# Editing an antibody Fv against a Streptomyces DUF5133 protein

The target is a DUF5133 domain-containing protein from Streptomyces: MLLPDRHLVADLLSRYRAWERLVLADPLDTTTRSRFEDVAYTLCVLMGQRTAREAIVKAEAYLRRIKPVPIFPEGTERVGPGVGDRP

The starting Fv, numbered sequentially along each chain: VH: EVQLVESGGGLVQPGGSLRLSCVASGLTFSNNIMSWVRQAPGKGLEWVSAIYGGSGITYYSDSVKGRFTISRDSSMNTLYLQMDSLRVEDTAVYFCARTTIRETDDYGTTMDALAYWGQGTLVTVSS VL: QSVVTQPPSVSAAPGQKVTISCSGGSFNIGAMGVSWYQQLPGTAPKLLIYDNSNRPSGIPDRFSGSKSGTSATLDITGLQTGDEADYYCGTFDLYLDAGVFGGGTKLTVL

This is the structural model for those sequences.
Amino acid sequence: MLLPDRHLVADLLSRYRAWERLVLADPLDTTTRSRFEDVAYTLCVLMGQRTAREAIVKAEAYLRRIKPVPIFPEGTERVGPGVGDRP
Amino acid sequence: EVQLVESGGGLVQPGGSLRLSCVASGLTFSNNIMSWVRQAPGKGLEWVSAIYGGSGITYYSDSVKGRFTISRDSSMNTLYLQMDSLRVEDTAVYFCARTTIRETDDYGTTMDALAYWGQGTLVTVSS
Amino acid sequence: QSVVTQPPSVSAAPGQKVTISCSGGSFNIGAMGVSWYQQLPGTAPKLLIYDNSNRPSGIPDRFSGSKSGTSATLDITGLQTGDEADYYCGTFDLYLDAGVFGGGTKLTVL
């Protein structure tokens, strides 16, 4: 399995948790449940898992293991053409 | 240092097309989210589109769906916005923006940390 | 017309405190993280707050954010004349599947 895009994993997991809370707040709303099931399916596909429970476990473990690196590689900078020389 | 430089703005008639570019230095587009945000003269910020640098998955505001296409070229460290079927209400300064990598217990979203911004490129759609 | 609203303007004297509100709904502010941006005249926006209350490096602690229910606030204490700017909240709307910004608040420092 290729390593998933960390931002995509974090975003889908955040949206999954948000829809889960909305479903719990109004369990009879079929539109909310449908949207929750859609994001759950997308997360399963992204994480290569058959169930949402397994997908969440993998996503959380992945995010804990893959720590952000705020330092950008040197040598990727380029001299910009007077970037936004607004004054 | 991180810099984002937009280009490709200009004057175009309604129904016309433009292609905006955003070239990055001091960062890569992989494993990040790149966005276009616009600001009509004298108005507020409007989110336009985003792309996940790794997966290439895209999102669009309803106001531009079907007319605008976001894309990137990681080998050139460049983000694009192809704008077709332009309308007068598309007149704005278009900013390129990028999220930072962060850790949170709440897990971030595409909108929650636009940490890097270019200075913008003006698109005017007028007869 | 944004699904997220802000007062159009606020003002206070140097050294004072202001609070800028950002009101939305259960599918946006109530569900997702909120960020705040400062836009000085003629410049690009600058990130002040992300994920409701976190400050990026370089943002002084006199800027603070919070969220309760479907509303978020940005507090600015110890106002300085250099704080005069437009301020925007931003979040994700689950129903629209899109980012949204509030309409912006112009802060005037007397």

All structures and effects on binding here are computed predictions, not measurements.

## VH Glu103Pro/VH Gly108Ala/VL Leu94Met

Problem: In CDR-H3, Glu103 grazes target Arg6, and Gly108 target Ala10 and Ser14. CDR-L3 Leu94 rests against target Arg15, Ala18 and Trp19, its backbone hydrogen-bonding to Arg35. Good idea or bad idea for binding?

Solution: Good idea: predicted affinity rises, and this variant becomes the incumbent. Pro103 and Met94 keep the old contacts, while Ala108 also brushes target Asp11. The pose shifts, costing VH Tyr59 its packing and VL Ala31 its backbone bond. The contacts do not explain the gain.

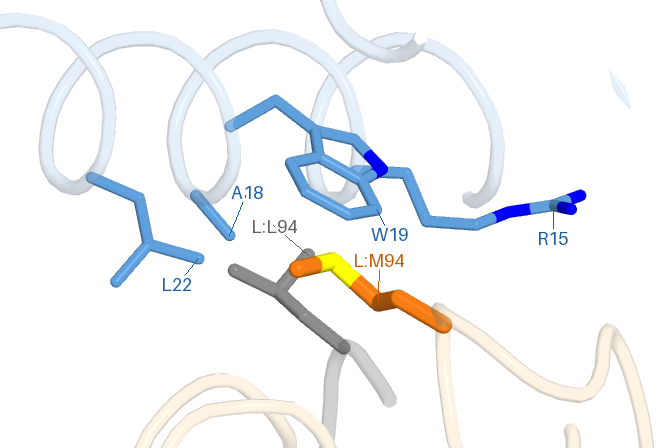
VL Leu94Met with target Arg15, Ala18, Trp19 and Leu22 (old side chain gray, new orange, target blue). Throughout, dashed lines are the polar contacts of just the one model drawn; only those that persist from model to model count as bonds in the text.

## VH Ser55Thr/VL Ser57Asp/VL Tyr95Leu

Problem: CDR-H2 Ser55 sits against target Asp5, hydrogen-bonding through backbone and side chain. The backbone of CDR-L3 Tyr95 bonds to target Arg35; CDR-L2 Ser57 has no stable contact. How would you characterise the outcome?

Solution: Greatly impaired predicted binding; the incumbent stays. Thr55 touches target Asp5 without hydrogen bonds, and Leu95 loses the Arg35 bond. Threonine's extra methyl may spoil the geometry, so retaining a hydroxyl need not preserve its bond.

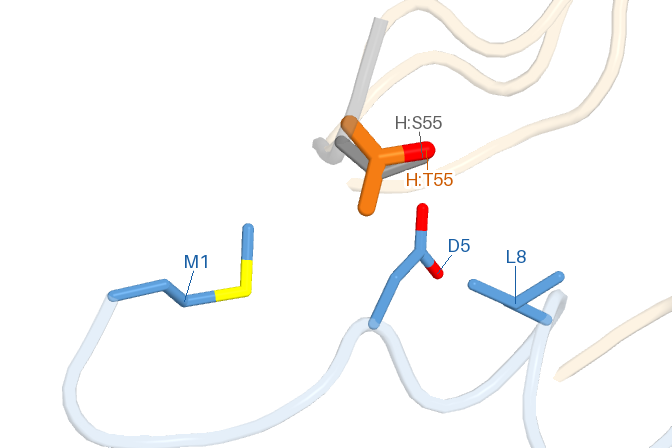
VH Ser55Thr with target Met1, Asp5 and Leu8.

## VH Arg102Glu/VH Pro103Glu/VL Ala31Ser

Problem: In CDR-H3, Arg102 has no lasting contact and Pro103 grazes target Arg6. CDR-L1 Ala31 brushes target Ala18 and Arg21. Does this variant attach better?

Solution: Yes, it is predicted to attach better and becomes the incumbent. Neither glutamate finds a steady partner, and Ser31 adds only a light touch on target Leu22. A more negative loop may suit the target's nearby basic residues.

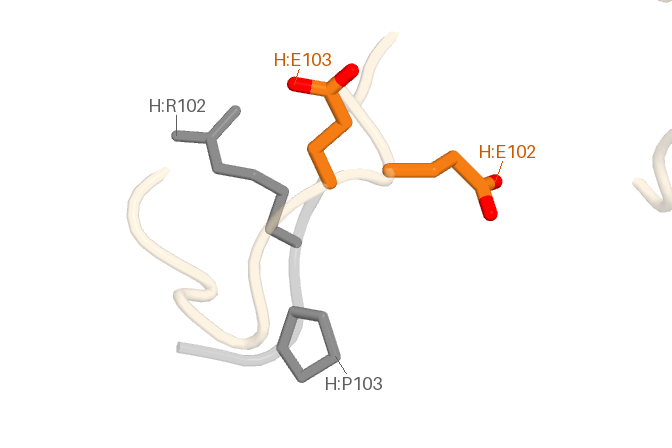
VH Arg102Glu/Pro103Glu, old binder overlaid on the new pose, with no target residue near enough to draw.

## VH Tyr52Phe/Ser55Gln/Tyr59Gln

Problem: In CDR-H2, Tyr52 lies against target His7, Leu8 and Asp11, hydrogen-bonding to Asp11 and Arg15. Ser55 bonds to target Asp5, and Tyr59 to target Arg15. Good idea or bad?

Solution: Bad idea: predicted binding drops sharply, and the edits are discarded. Phe52 keeps the packing but lacks the hydroxyl for those bonds. Gln55 moves to target Leu8 and Leu46, and Gln59 scarcely reaches Arg15. The lost hydrogen bonds probably matter.

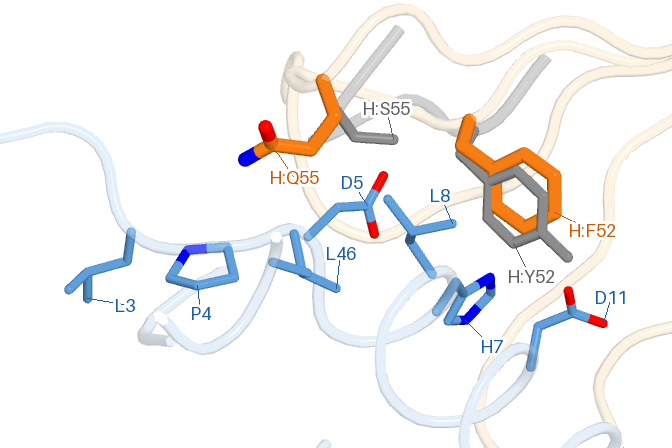
VH Tyr52Phe/Ser55Gln, old binder overlaid on the new pose, with target residues including Asp5, His7, Leu8 and Asp11.

## VH Thr110Asn/VL Gly99Met

Problem: CDR-H3 Thr110 just reaches target Asp11, while CDR-L3 Gly99 has no stable contact. What is the binding outcome?

Solution: Improved predicted binding, and a new incumbent. Asn110 nestles against target Asp11 and Arg15 and hydrogen-bonds to Arg15. Its amide, both donor and acceptor, plausibly suits this charged patch. Met99 finds no steady partner but could help indirectly.

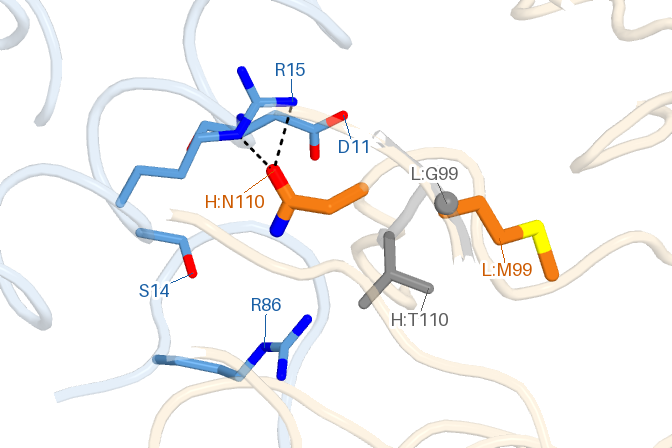
VH Thr110Asn/VL Gly99Met, old binder overlaid on the new pose, with target Asp11, Ser14, Arg15 and Arg86.

## VH Ser55Asn/VL Gly33Gln

Problem: VH Ser55 hydrogen-bonds to target Asp5, and CDR-L1 Gly33 makes no consistent contact. Does the binder now attach better?

Solution: No, it is expected to attach far less well, so the incumbent remains. Asn55 merely skims target Leu8 and Leu46, and Gln33 stays unengaged. New contacts elsewhere, including VH Gly53's backbone bond to target Asp5, apparently cannot replace serine's close fit.

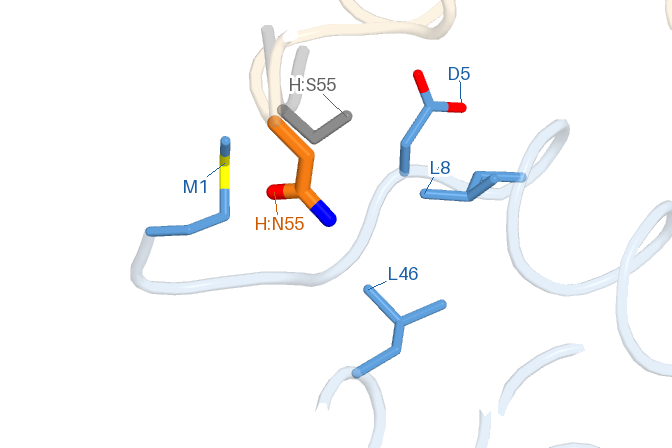
VH Ser55Asn with target Met1, Asp5, Leu8 and Leu46.

## VH Tyr52Trp/VH Tyr59Lys/VL Asp97Ile

Problem: Both VH tyrosines hydrogen-bond to target Arg15, Tyr52 also to Asp11. CDR-L3 Asp97 forms a salt bridge with target Arg35. Are these edits a good idea?

Solution: No, predicted binding falls steeply, and they are dropped. No reliable pose emerges, so the new contacts are unknown. Lysine may repel target Arg15, tryptophan may crowd the helix, and isoleucine cannot form a salt bridge.

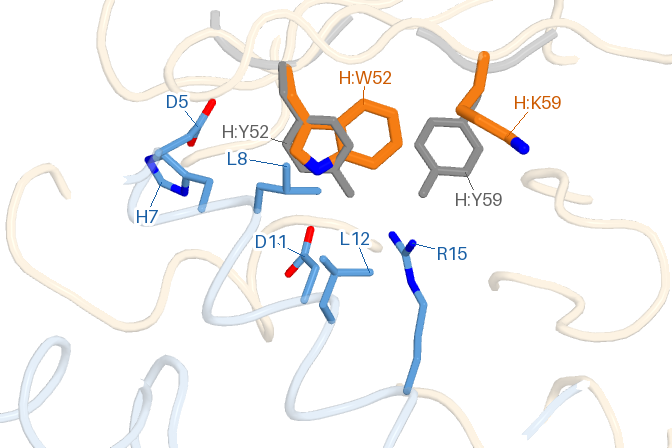
VH Tyr52Trp/Tyr59Lys, overlaid on the earlier pose, with target residues including His7, Leu8, Asp11 and Arg15.

## VH Asn32Arg/VH Gly54Asp/VL Phe27Asn

Problem: CDR-H1 Asn32 grazes target His7, the backbone of CDR-H2 Gly54 bonds to target Asp5, and CDR-L1 Phe27 leans on target Trp19 and Leu22. How does binding fare?

Solution: Severely impaired in the prediction; the incumbent stands. The pose is too uncertain to read. Plausibly Asp54 repels target Asp5, while polar Asn27 covers the hydrophobic patch poorly.

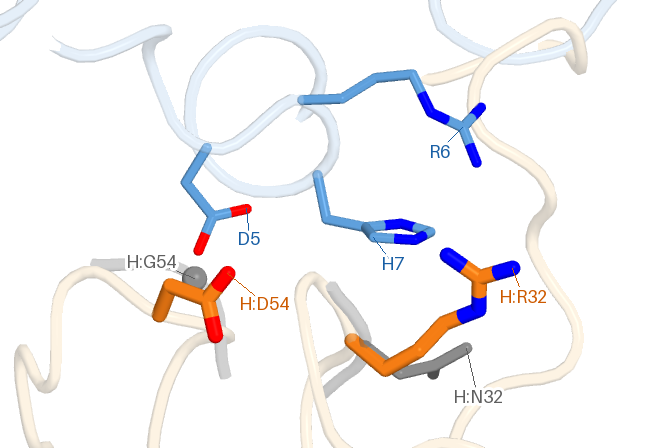
VH Asn32Arg/Gly54Asp, overlaid on the earlier pose, with target Asp5, Arg6 and His7.

## VH Tyr52Met/VH Gly54Ser/VL Tyr95Phe

Problem: VH Tyr52 links target Asp11 and Arg15. The backbones of VH Gly54 and VL Tyr95 bond to target Asp5 and Arg35, respectively. Is attachment better afterwards?

Solution: No, modelled attachment is much weaker, and the variant is set aside. There is no trustworthy pose, but methionine lacks tyrosine's ring and hydroxyl, and the CDR-H2 turn may need glycine's flexibility.

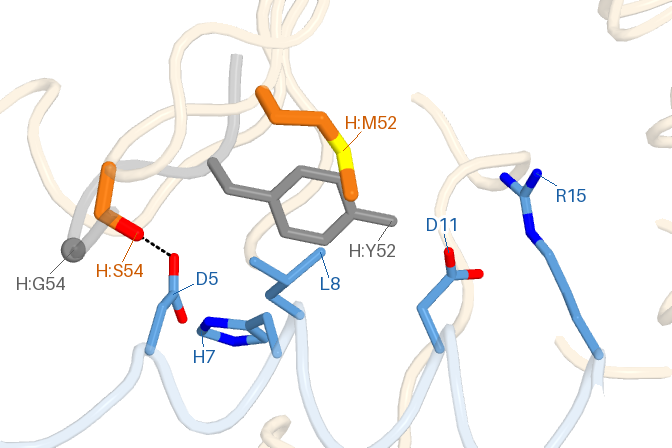
VH Tyr52Met/Gly54Ser with target Asp5, His7, Leu8, Asp11 and Arg15.

## VH Asn32Pro/VL Tyr50Thr

Problem: VH Asn32 lightly touches target His7, and framework VL Tyr50 has no steady partner. Good idea or bad?

Solution: Neither, really. Predicted binding holds about steady, and the incumbent is kept. Neither new residue contacts the target consistently, though VH Ala108 settles against target Ala10. Both edited positions seem peripheral.

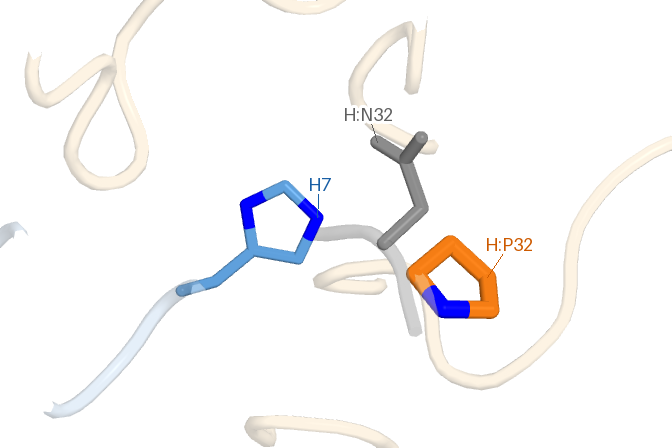
VH Asn32Pro with target His7.

## VH Met111Trp/VL Phe92Trp

Problem: CDR-H3 Met111 skims target Asp11 and Arg15, and CDR-L3 Phe92 presses against that arginine. How would you characterise the result?

Solution: Strongly impaired predicted binding; neither edit is kept. Trp111 meets target Asp11 and Trp92 still meets Arg15, but VH Tyr52 loses its bond to that arginine. The larger rings probably disturb the polar network.

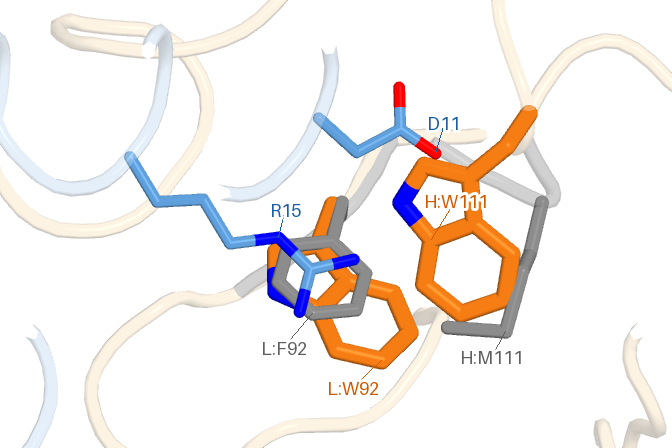
VH Met111Trp/VL Phe92Trp, old binder overlaid on the new pose, with target Asp11 and Arg15.

## VH Ser55Asn/Thr109Asp

Problem: VH Ser55 bonds to target Asp5, while CDR-H3 Thr109 brushes target Asp11. Does this variant attach better than the incumbent?

Solution: No, it is predicted to attach far less well and is dropped. No dependable pose results. Asn55 may again forfeit the bonds to target Asp5, and Asp109 may repel target Asp11.

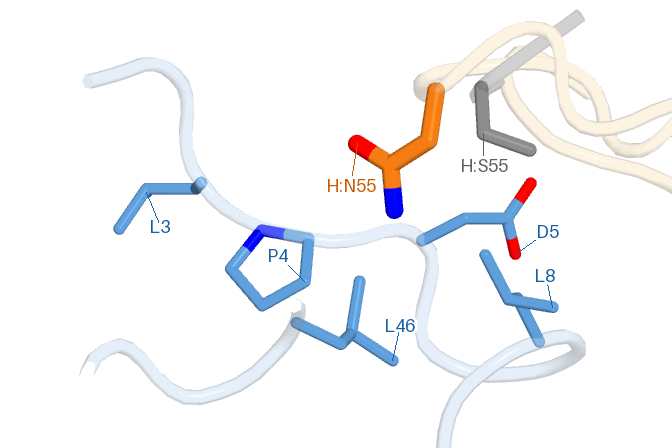
VH Ser55Asn with target Leu3, Pro4, Asp5, Leu8 and Leu46.

## VL Phe27Tyr/Tyr95Met

Problem: VL Phe27 rests on target Trp19 and Leu22, and VL Tyr95 bonds through its backbone to target Arg35. Good idea or bad for binding?

Solution: Good idea: computed affinity rises, making this the incumbent. Tyr27 preserves the aromatic packing, while Met95 keeps the backbone bond and adds contact with target Thr31. VH Ala108 also settles on target Ala10. Flexible methionine may fit this edge better, though neither edit is tested alone.

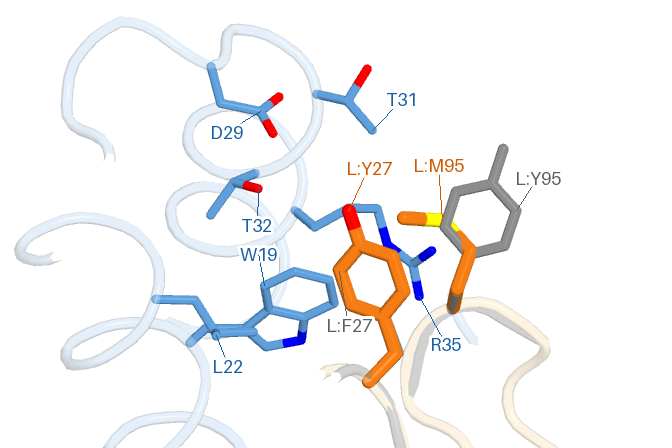
VL Phe27Tyr/Tyr95Met, old binder overlaid on the new pose, with target residues including Trp19, Leu22, Thr31 and Arg35.

## VH Asn32Ile/VL Ser57Asp/VL Phe92Leu

Problem: VH Asn32 grazes target His7, VL Ser57 is unengaged, and VL Phe92 lies against target Arg15. What happens to binding?

Solution: Predicted binding is heavily impaired; the incumbent holds. Ile32 and Leu92 keep the old contacts, and Asp57 reaches target Phe72. However, VH Tyr52 and Tyr59 lose their bonds to target Arg15. As with the Trp92 variant, this suggests that phenylalanine helps position the arginine.

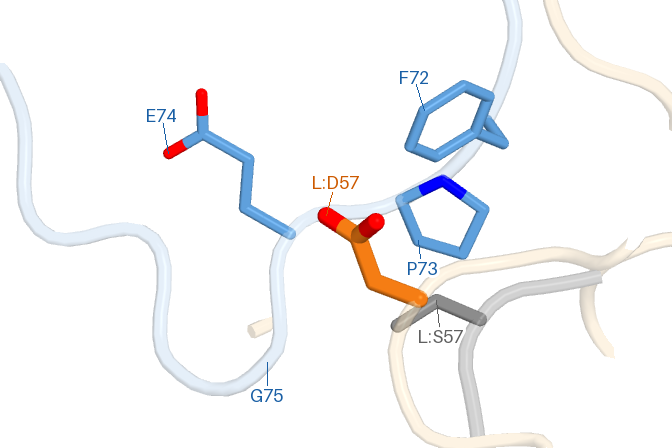
VL Ser57Asp with target Phe72, Pro73, Glu74 and Gly75.

## VH Tyr52Arg/Glu103Gln

Problem: VH Tyr52 bonds to target Asp11 and Arg15, and VH Glu103 by now forms a salt bridge with target Lys67. Does the edited binder attach better?

Solution: No, predicted attachment is far weaker, and the incumbent stays. Arg52 pairs with target Asp11 but brings positive charge beside Arg15. Gln103 trades its salt bridge for contact with target Pro70, and VH Tyr59 and Thr109 lose hydrogen bonds. Repulsion and lost bonds likely outweigh the new pairing.

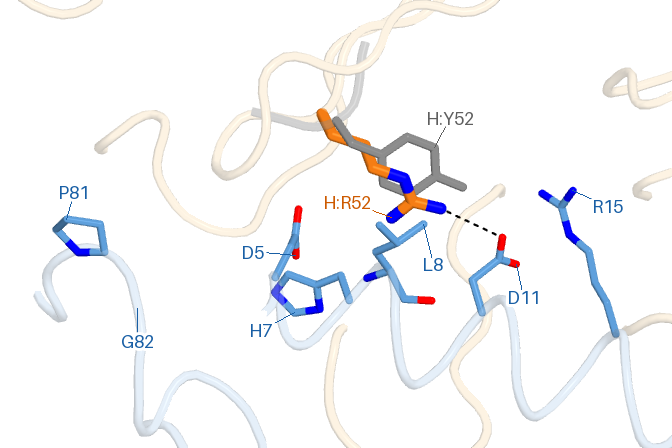
VH Tyr52Arg with target residues including Leu8, Asp11 and Arg15.

## What this target wants from a binder

The best design carries VH Arg102Glu/Gly108Ala/Thr110Asn and VL Phe27Tyr/Ala31Ser/Leu94Met/Tyr95Met/Gly99Met. Its interface is confidently modelled, and it is predicted to bind far better than the start.

Its sequence: VH: EVQLVESGGGLVQPGGSLRLSCVASGLTFSNNIMSWVRQAPGKGLEWVSAIYGGSGITYYSDSVKGRFTISRDSSMNTLYLQMDSLRVEDTAVYFCARTTIEETDDYATNMDALAYWGQGTLVTVSS VL: QSVVTQPPSVSAAPGQKVTISCSGGSYNIGSMGVSWYQQLPGTAPKLLIYDNSNRPSGIPDRFSGSKSGTSATLDITGLQTGDEADYYCGTFDMMLDAMVFGGGTKLTVL

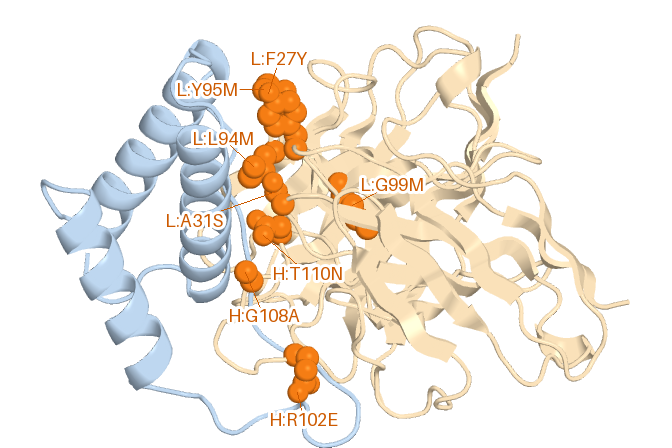
The final complex, target pale blue and binder pale orange, with side chains that differ from the start as orange spheres.

Because every variant combines edits, preferences at single positions are inferences. The predictions favor small residues, VH Gly54 and Ser55, against target Asp5. Around target Asp11 and Arg15 they favor neutral hydrogen-bonding side chains, VH Tyr52, Tyr59 and Asn110, with VL Phe92 alongside.

Further out, they favor an aromatic ring at VL 27 against target Trp19 and Leu22, and methionines at VL 94 and 95 whose backbones bond to target Arg35. Acidic VL Asp97 and VH Glu103 pair with target Arg35 and Lys67, respectively.

The predictions disfavor enlarging VH 54 or 55, replacing the CDR-H2 tyrosines, resizing VL Phe92, and placing tryptophan or like charges beside target Asp11 and Arg15.